Interviewer: What is the target?

Designer: A bromodomain-containing protein from Perkinsus, possibly just one domain of it.

Interviewer: The target sequence is: MPDWERNEYRRLIQRICRHHKDVVEPFINPVPKNVPRYYDVISTPMDIGMIREKLDSFAYASRAEFEGDVRQMLSNAYLYNSPGEYVFERALEFHDLFNEQMNNTVAAVLEKAVQEEEAVMKTKRRRKA

The starting binder, an 87-residue miniprotein, is: MKKLKKLTKYEEKIVERIEKMYEKLMEKLKDHPELQKDKERFYNLVGDSYIGWIAELESEKQRKLAMKELLVLFEKSVEKYEKAAKK

Modelled complex:
Amino acid sequence: MPDWERNEYRRLIQRICRHHKDVVEPFINPVPKNVPRYYDVISTPMDIGMIREKLDSFAYASRAEFEGDVRQMLSNAYLYNSPGEYVFERALEFHDLFNEQMNNTVAAVLEKAVQEEEAVMKTKRRRKA
Amino acid sequence: MKKLKKLTKYEEKIVERIEKMYEKLMEKLKDHPELQKDKERFYNLVGDSYIGWIAELESEKQRKLAMKELLVLFEKSVEKYEKAAKK
């Protein structure tokens, strides 16, 4: 994953956290170990703190790996909590925000990648001709 | 339409199962419009975005695992909404 693309995903997470503090609050840190049965039900814990650490440490090789961790975090919330409960509803709100921001970010990332590829291809073809 | 171009026959069968579960649940929830609205939001957010993400996975093994997890997530969700409707 290019540095500029990873930085886009870091900024995406930062924007959501900065502008929607009430929505992200349940997901900022790992679920406390004393939450009843949580670690019996959830085999792959995930939180925003860990996602940010993995972005900062270059742990994601692709967009799909980054998205996978965000989806794991949300799936955990849907599996442990029930519809109408605070955390479940915050997960729906976060999911909506993430999809919206990710759609905009992916469109910009893909456009930049295509422009760079087209520029390279045009340079190579002109030299060959 | 773009989703159909990226899905295998196996993955399409899983999507069809999820769609049938969703339709059956929505009929059961017809007297609970708040739960229907919440489930519709869940279905649209989780289903479409998850399938789009799965189509970008490079490993066939990872795609199959992710589709199985999506199916399980929807099966568990159906159970929770049905319980909520009985209260």

Where is the site?

Designer: On a mostly helical face of the target, from Arg63 to around Asn99, including the loop at Pro83. All structures and binding outcomes here are computed, not measured.

Interviewer: The first trial makes F42S and K76M in the binder. What happens?

Designer: Predicted affinity falls sharply. Phe42, in the binder's second helix, originally packs against target Tyr78, Phe88 and Leu92, and third-helix Lys76 against target Leu79. The variant has no reliable pose. Serine probably cannot fill the ring's place, though either swap could contribute.

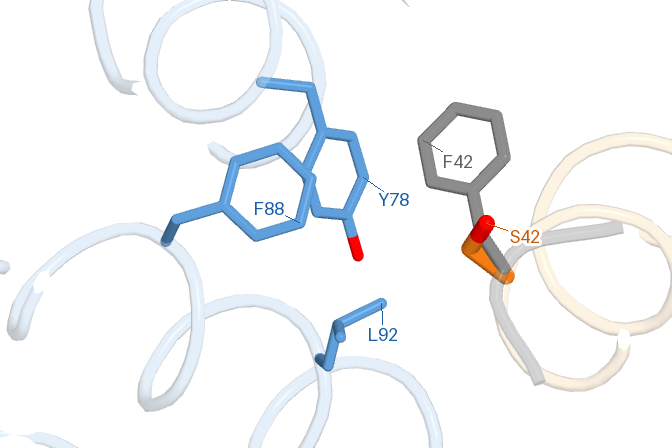
F42S beside target Tyr78, Phe88 and Leu92, with the old side chain gray, the new orange and target residues blue. Here and below, any dashes link polar atoms that lie close in one sampled model; a bond that most other predictions lack is treated as absent in the text.

Interviewer: What about D38S, E60P and L65Q?

Designer: That ranks better and becomes the working design. Second-helix Asp38 sits near target Glu89, while serine just grazes target Pro83. Easing charge repulsion may help, even though binder Arg41 loses its salt bridge to target Asp96. The other swaps have no steady contacts, but may share the credit.

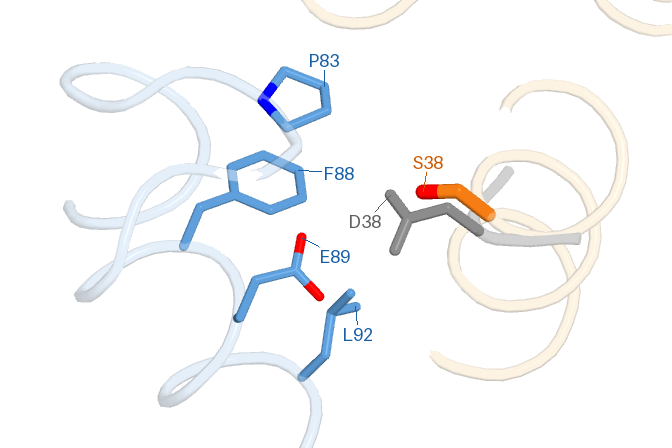
D38S with target Pro83, Phe88, Glu89 and Leu92.

Interviewer: And S49W, W53N and L73F?

Designer: Binding is far less likely, by the model. In the binder's second helix, Ser49 hydrogen-bonds to target Arg71, His95 and Asn99, whereas tryptophan only packs. Binder Trp53 lies across target Ala64, Glu67, Gly68 and Arg71, but asparagine merely brushes Arg71. In the third helix, Phe73 meets target Tyr78 instead of Leu79. The lost bonds and broad ring are plausible causes.

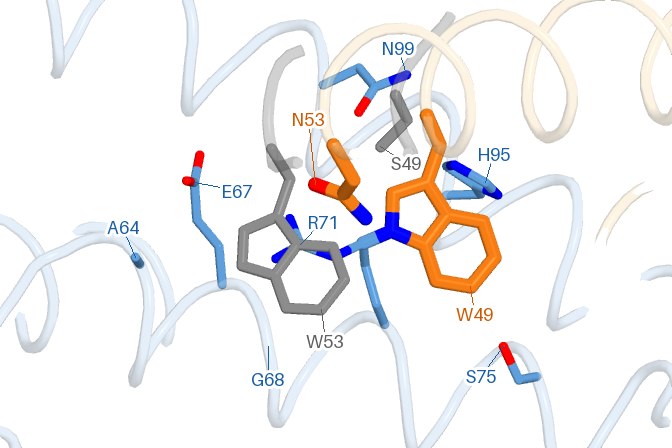
S49W and W53N with target Ala64, Gly68, Arg71, His95 and neighbors.

Interviewer: How do E56N and Y81K fare?

Designer: They rank far worse. Neutral asparagine gives up the salt bridge from binder Glu56 to target Arg63. Near the binder's end, lysine scarcely reaches target Pro83, where Tyr81 packs. Aromatic rings suit proline's surface, so both losses may matter.

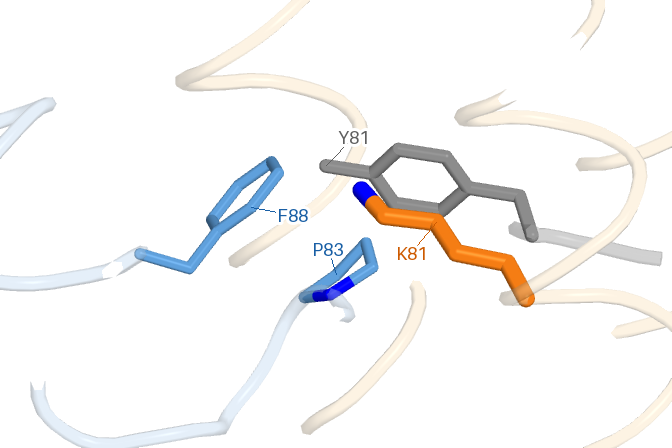
Y81K with target Pro83 and Phe88.

Interviewer: Suppose L73F comes with Y81N?

Designer: Predicted affinity drops steeply, and no dependable pose emerges. The pair alters the third helix where Leu73 meets target Leu79 and Tyr81 meets target Pro83. Added bulk or the missing tyrosine ring could be responsible.

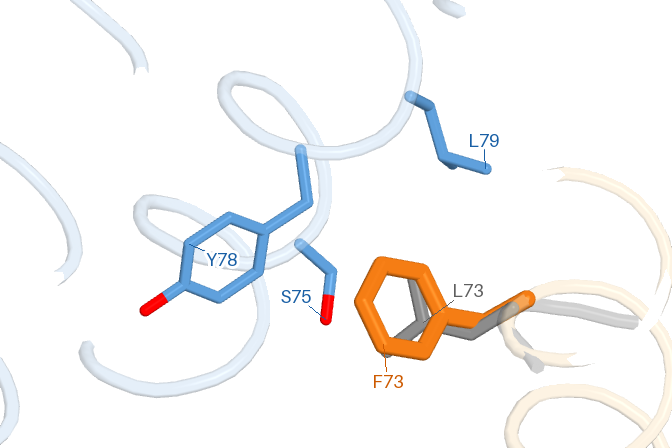
L73F, laid onto the earlier design's pose, with target Ser75, Tyr78 and Leu79.

Interviewer: What do Y50N and E69D do?

Designer: They are expected to enhance affinity, and both join the working design. Second-helix Tyr50 packs on target Arg71 and hydrogen-bonds to target Ser75; the smaller asparagine hydrogen-bonds to Arg71 instead. Binder position 69 has no steady contact either way. Binder Ser49 also loses some contacts, so the reason for the gain is unclear.

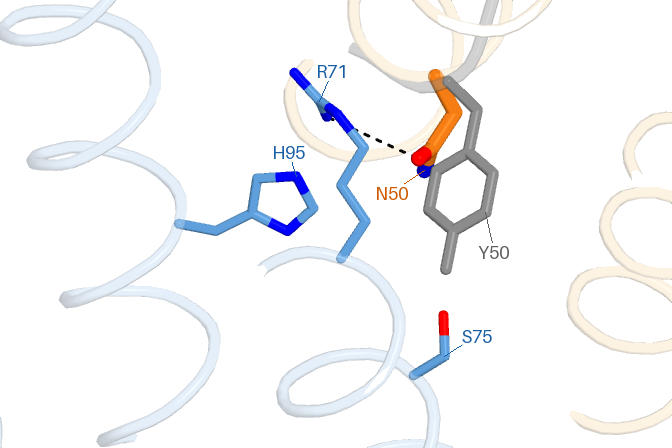
Y50N with target Arg71, Ser75 and His95.

Interviewer: How about L45S and S49Y, a helical turn apart?

Designer: The pair ranks far worse. Binder Leu45 packs on target Leu92 and Asp96; serine hydrogen-bonds to Asp96 but leaves Leu92. Binder Tyr49 rests against target Phe98 and Asn99, without Ser49's hydrogen bonds. The new contacts apparently cannot replace the old.

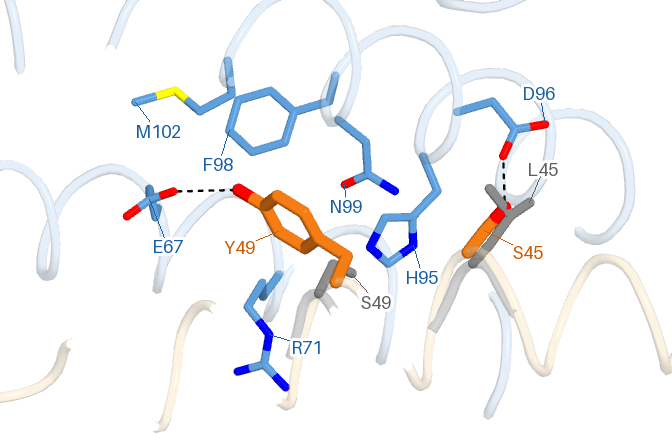
L45S and S49Y with target Arg71, His95, Asp96, Phe98, Asn99 and neighbors.

Interviewer: And L57I with A84E?

Designer: Predicted affinity rises, so the working design takes both. Binder Leu57, in a loop, only skims target Ala64, and isoleucine has no steady contact. At the third helix's end, Glu84 reaches target Pro83, which alanine does not. That packing may help, although binder Asn50 loses its bond to target Arg71.

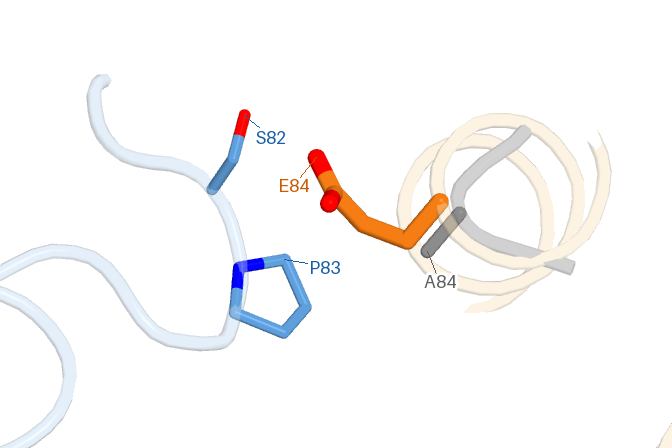
A84E with target Ser82 and Pro83.

Interviewer: What comes of K5L and S77V?

Designer: The design ranks worse. Binder position 5 stays out of steady contact. Third-helix Val77 adds packing on target Tyr78 and Phe88, but binder Phe42 loses Phe88 and binder Leu73 loses Tyr78. Valine may be displacing better contacts.

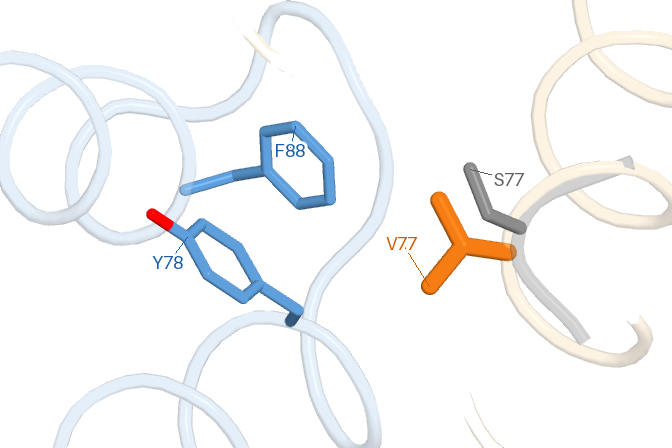
S77V with target Tyr78 and Phe88.

Interviewer: What about L45R, V46I and L73F?

Designer: They are expected to reduce affinity greatly, and the model cannot place the binder with confidence. Binder Leu45 normally meets target Leu92, Val46 meets target Tyr78 and His95, and Leu73 meets target Tyr78 and Leu79. Every replacement is larger, and arginine adds charge, so crowding is plausible.

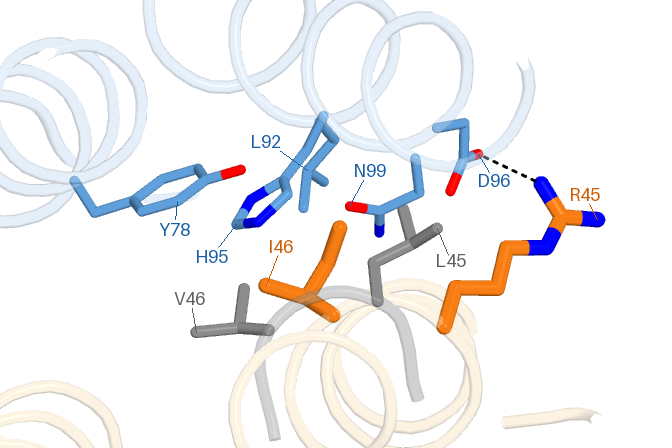
L45R and V46I with target Tyr78, Leu92, His95, Asp96 and Asn99.

Interviewer: And L45F, N50L and Y81R?

Designer: This trial ranks far worse, with no trustworthy pose. Binder Asn50 only brushes the target beforehand, so I suspect the others more. Phenylalanine may fit poorly against target Leu92, and arginine removes the ring lying on target Pro83.

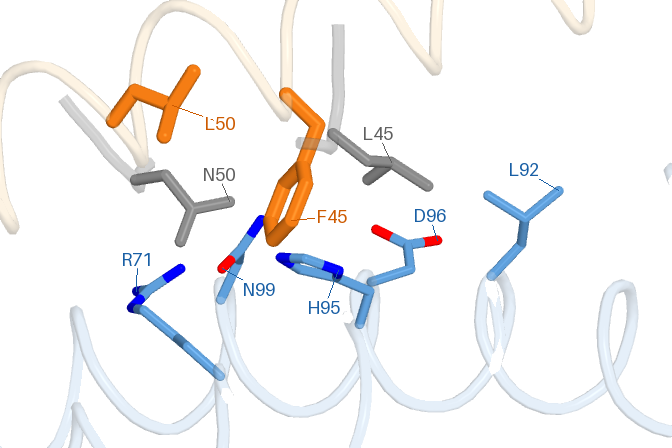
L45F and N50L, laid onto the earlier design's pose, with target Arg71, Leu92, His95, Asp96 and Asn99.

Interviewer: How does F42H with L73K do?

Designer: By the model, it is much less likely to bind, and its pose is uncertain. Both swaps put polar groups where hydrophobic side chains meet target Tyr78 and its neighbors. Burying them would probably cost favorable contact with water.

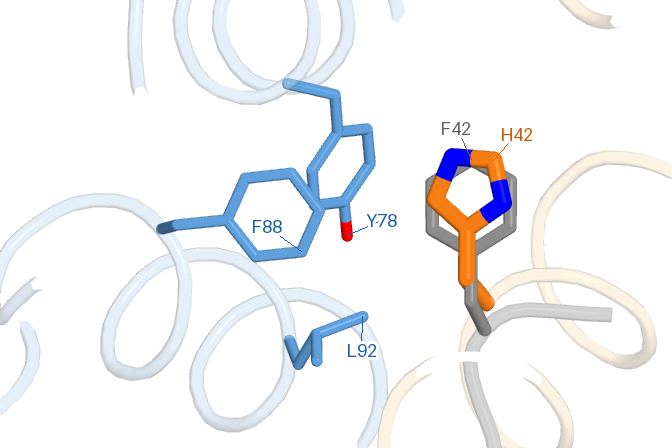
F42H with target Tyr78, Phe88 and Leu92.

Interviewer: What follows from S38A, L45I and S49E?

Designer: A large fall in predicted affinity. Binder Ala38 gives up only faint contacts, but Ile45 leaves target Leu92, and Glu49 packs on target Asn99 without serine's hydrogen bonds. Binder Trp53 also comes off target Ala64 and Gly68, suggesting that the helix shifts.

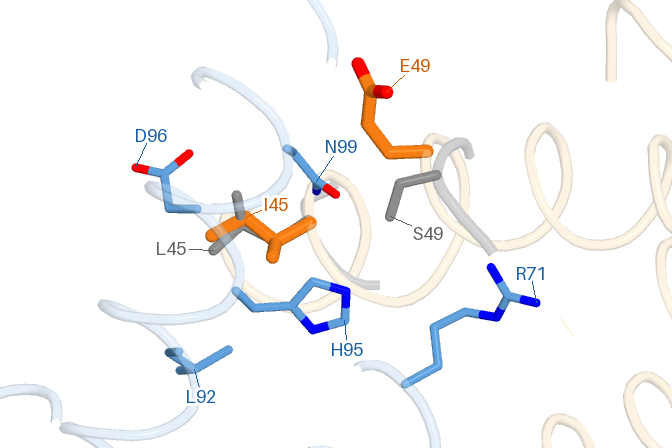
L45I and S49E with target Arg71, Leu92, His95, Asp96 and Asn99.

Interviewer: And K80L with E84D, in the third helix?

Designer: They rank far worse. Binder Lys80 hydrogen-bonds to the backbone of target Leu79 and Asn81. Leucine's side chain cannot, and only skims that loop. The shorter Asp84 also loosens its contact with target Pro83. Both reach and hydrogen bonding may matter here.

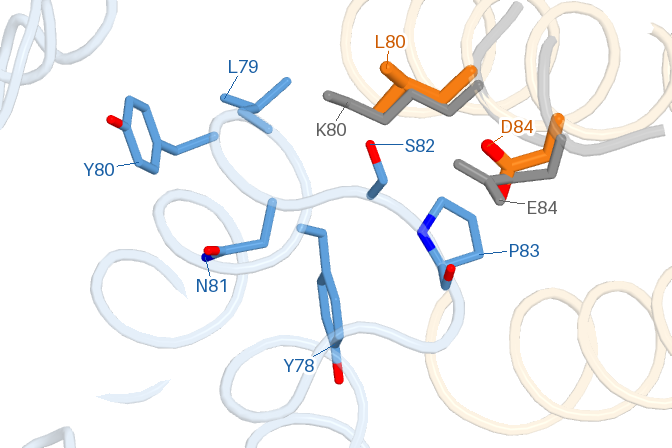
K80L and E84D with target Tyr78 through Pro83.

Interviewer: What about Y10F and K83E?

Designer: Predicted affinity is about the same, and the working design stays. These first- and third-helix positions have no steady target contact before or after, which fits the result.

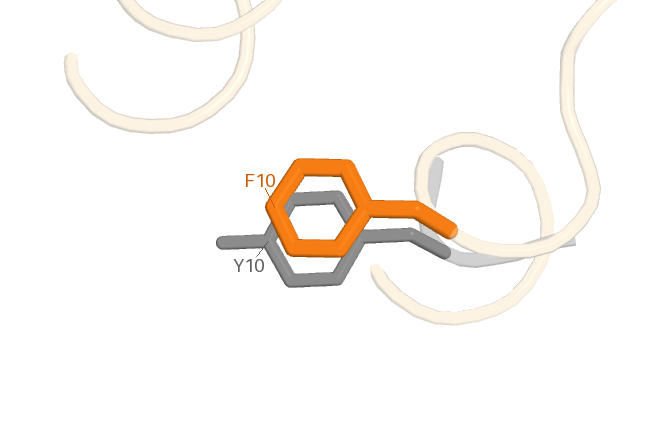
Y10F, with no target residue close enough to draw.

Interviewer: And R41I with S49A?

Designer: That ranks far worse and yields no convincing pose. Binder Arg41 only grazes target Leu92, Glu93 and Asp96, while alanine removes the hydroxyl with which Ser49 engages target Arg71, His95 and Asn99. I suspect the hydroxyl, though losing positive charge near acidic residues could also count.

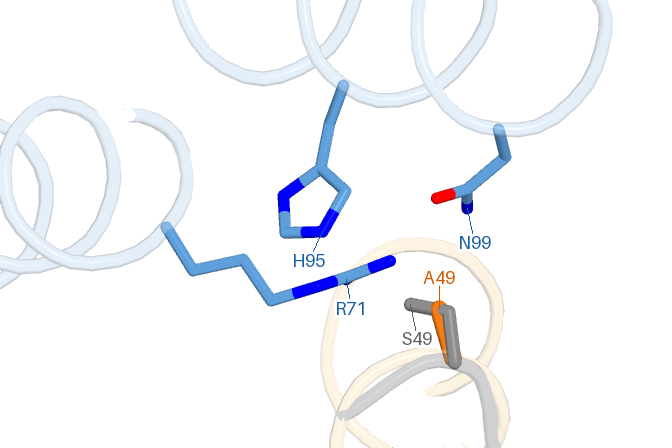
S49A, laid onto the earlier design's pose, with target Arg71, His95 and Asn99.

Interviewer: Which design is best overall?

Designer: The one carrying D38S, Y50N, L57I, E60P, L65Q, E69D and A84E. It ranks far better than the start, with a confidently predicted interface.

Its sequence is: MKKLKKLTKYEEKIVERIEKMYEKLMEKLKDHPELQKSKERFYNLVGDSNIGWIAEIESPKQRKQAMKDLLVLFEKSVEKYEKEAKK

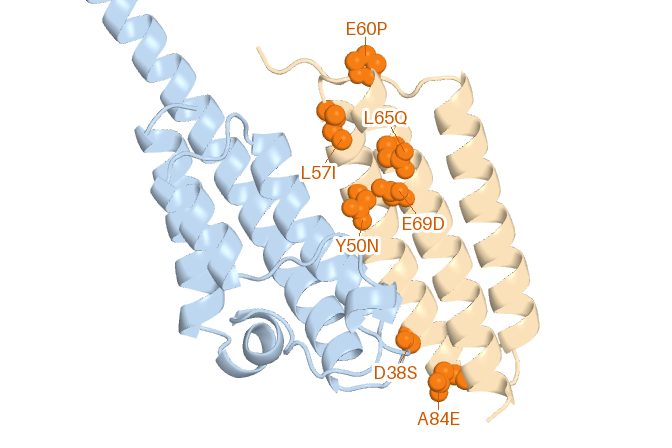
The final complex, with the target pale blue, the binder pale orange and side chains that differ from the start as orange spheres.

Interviewer: So what does this target want from a binder?

Designer: Swaps came in groups, so individual roles are inferred. The predictions favor hydrophobic binder residues Phe42, Leu45, Val46 and Leu73 against target Tyr78, Leu79, Phe88 and Leu92. They favor a small hydrogen-bonding Ser49 among target Arg71, His95 and Asn99, a broad Trp53 over target Ala64 and Gly68, and an acidic Glu56 opposite target Arg63. At the target's Pro83 loop, they favor binder Lys80 for backbone hydrogen bonds, with Tyr81 and Glu84 for packing.

They disfavor extra bulk or polar groups in the hydrophobic patch, replacing binder Ser49, removing the rings at binder positions 42, 53 and 81, and possibly negative charge beside target Glu89.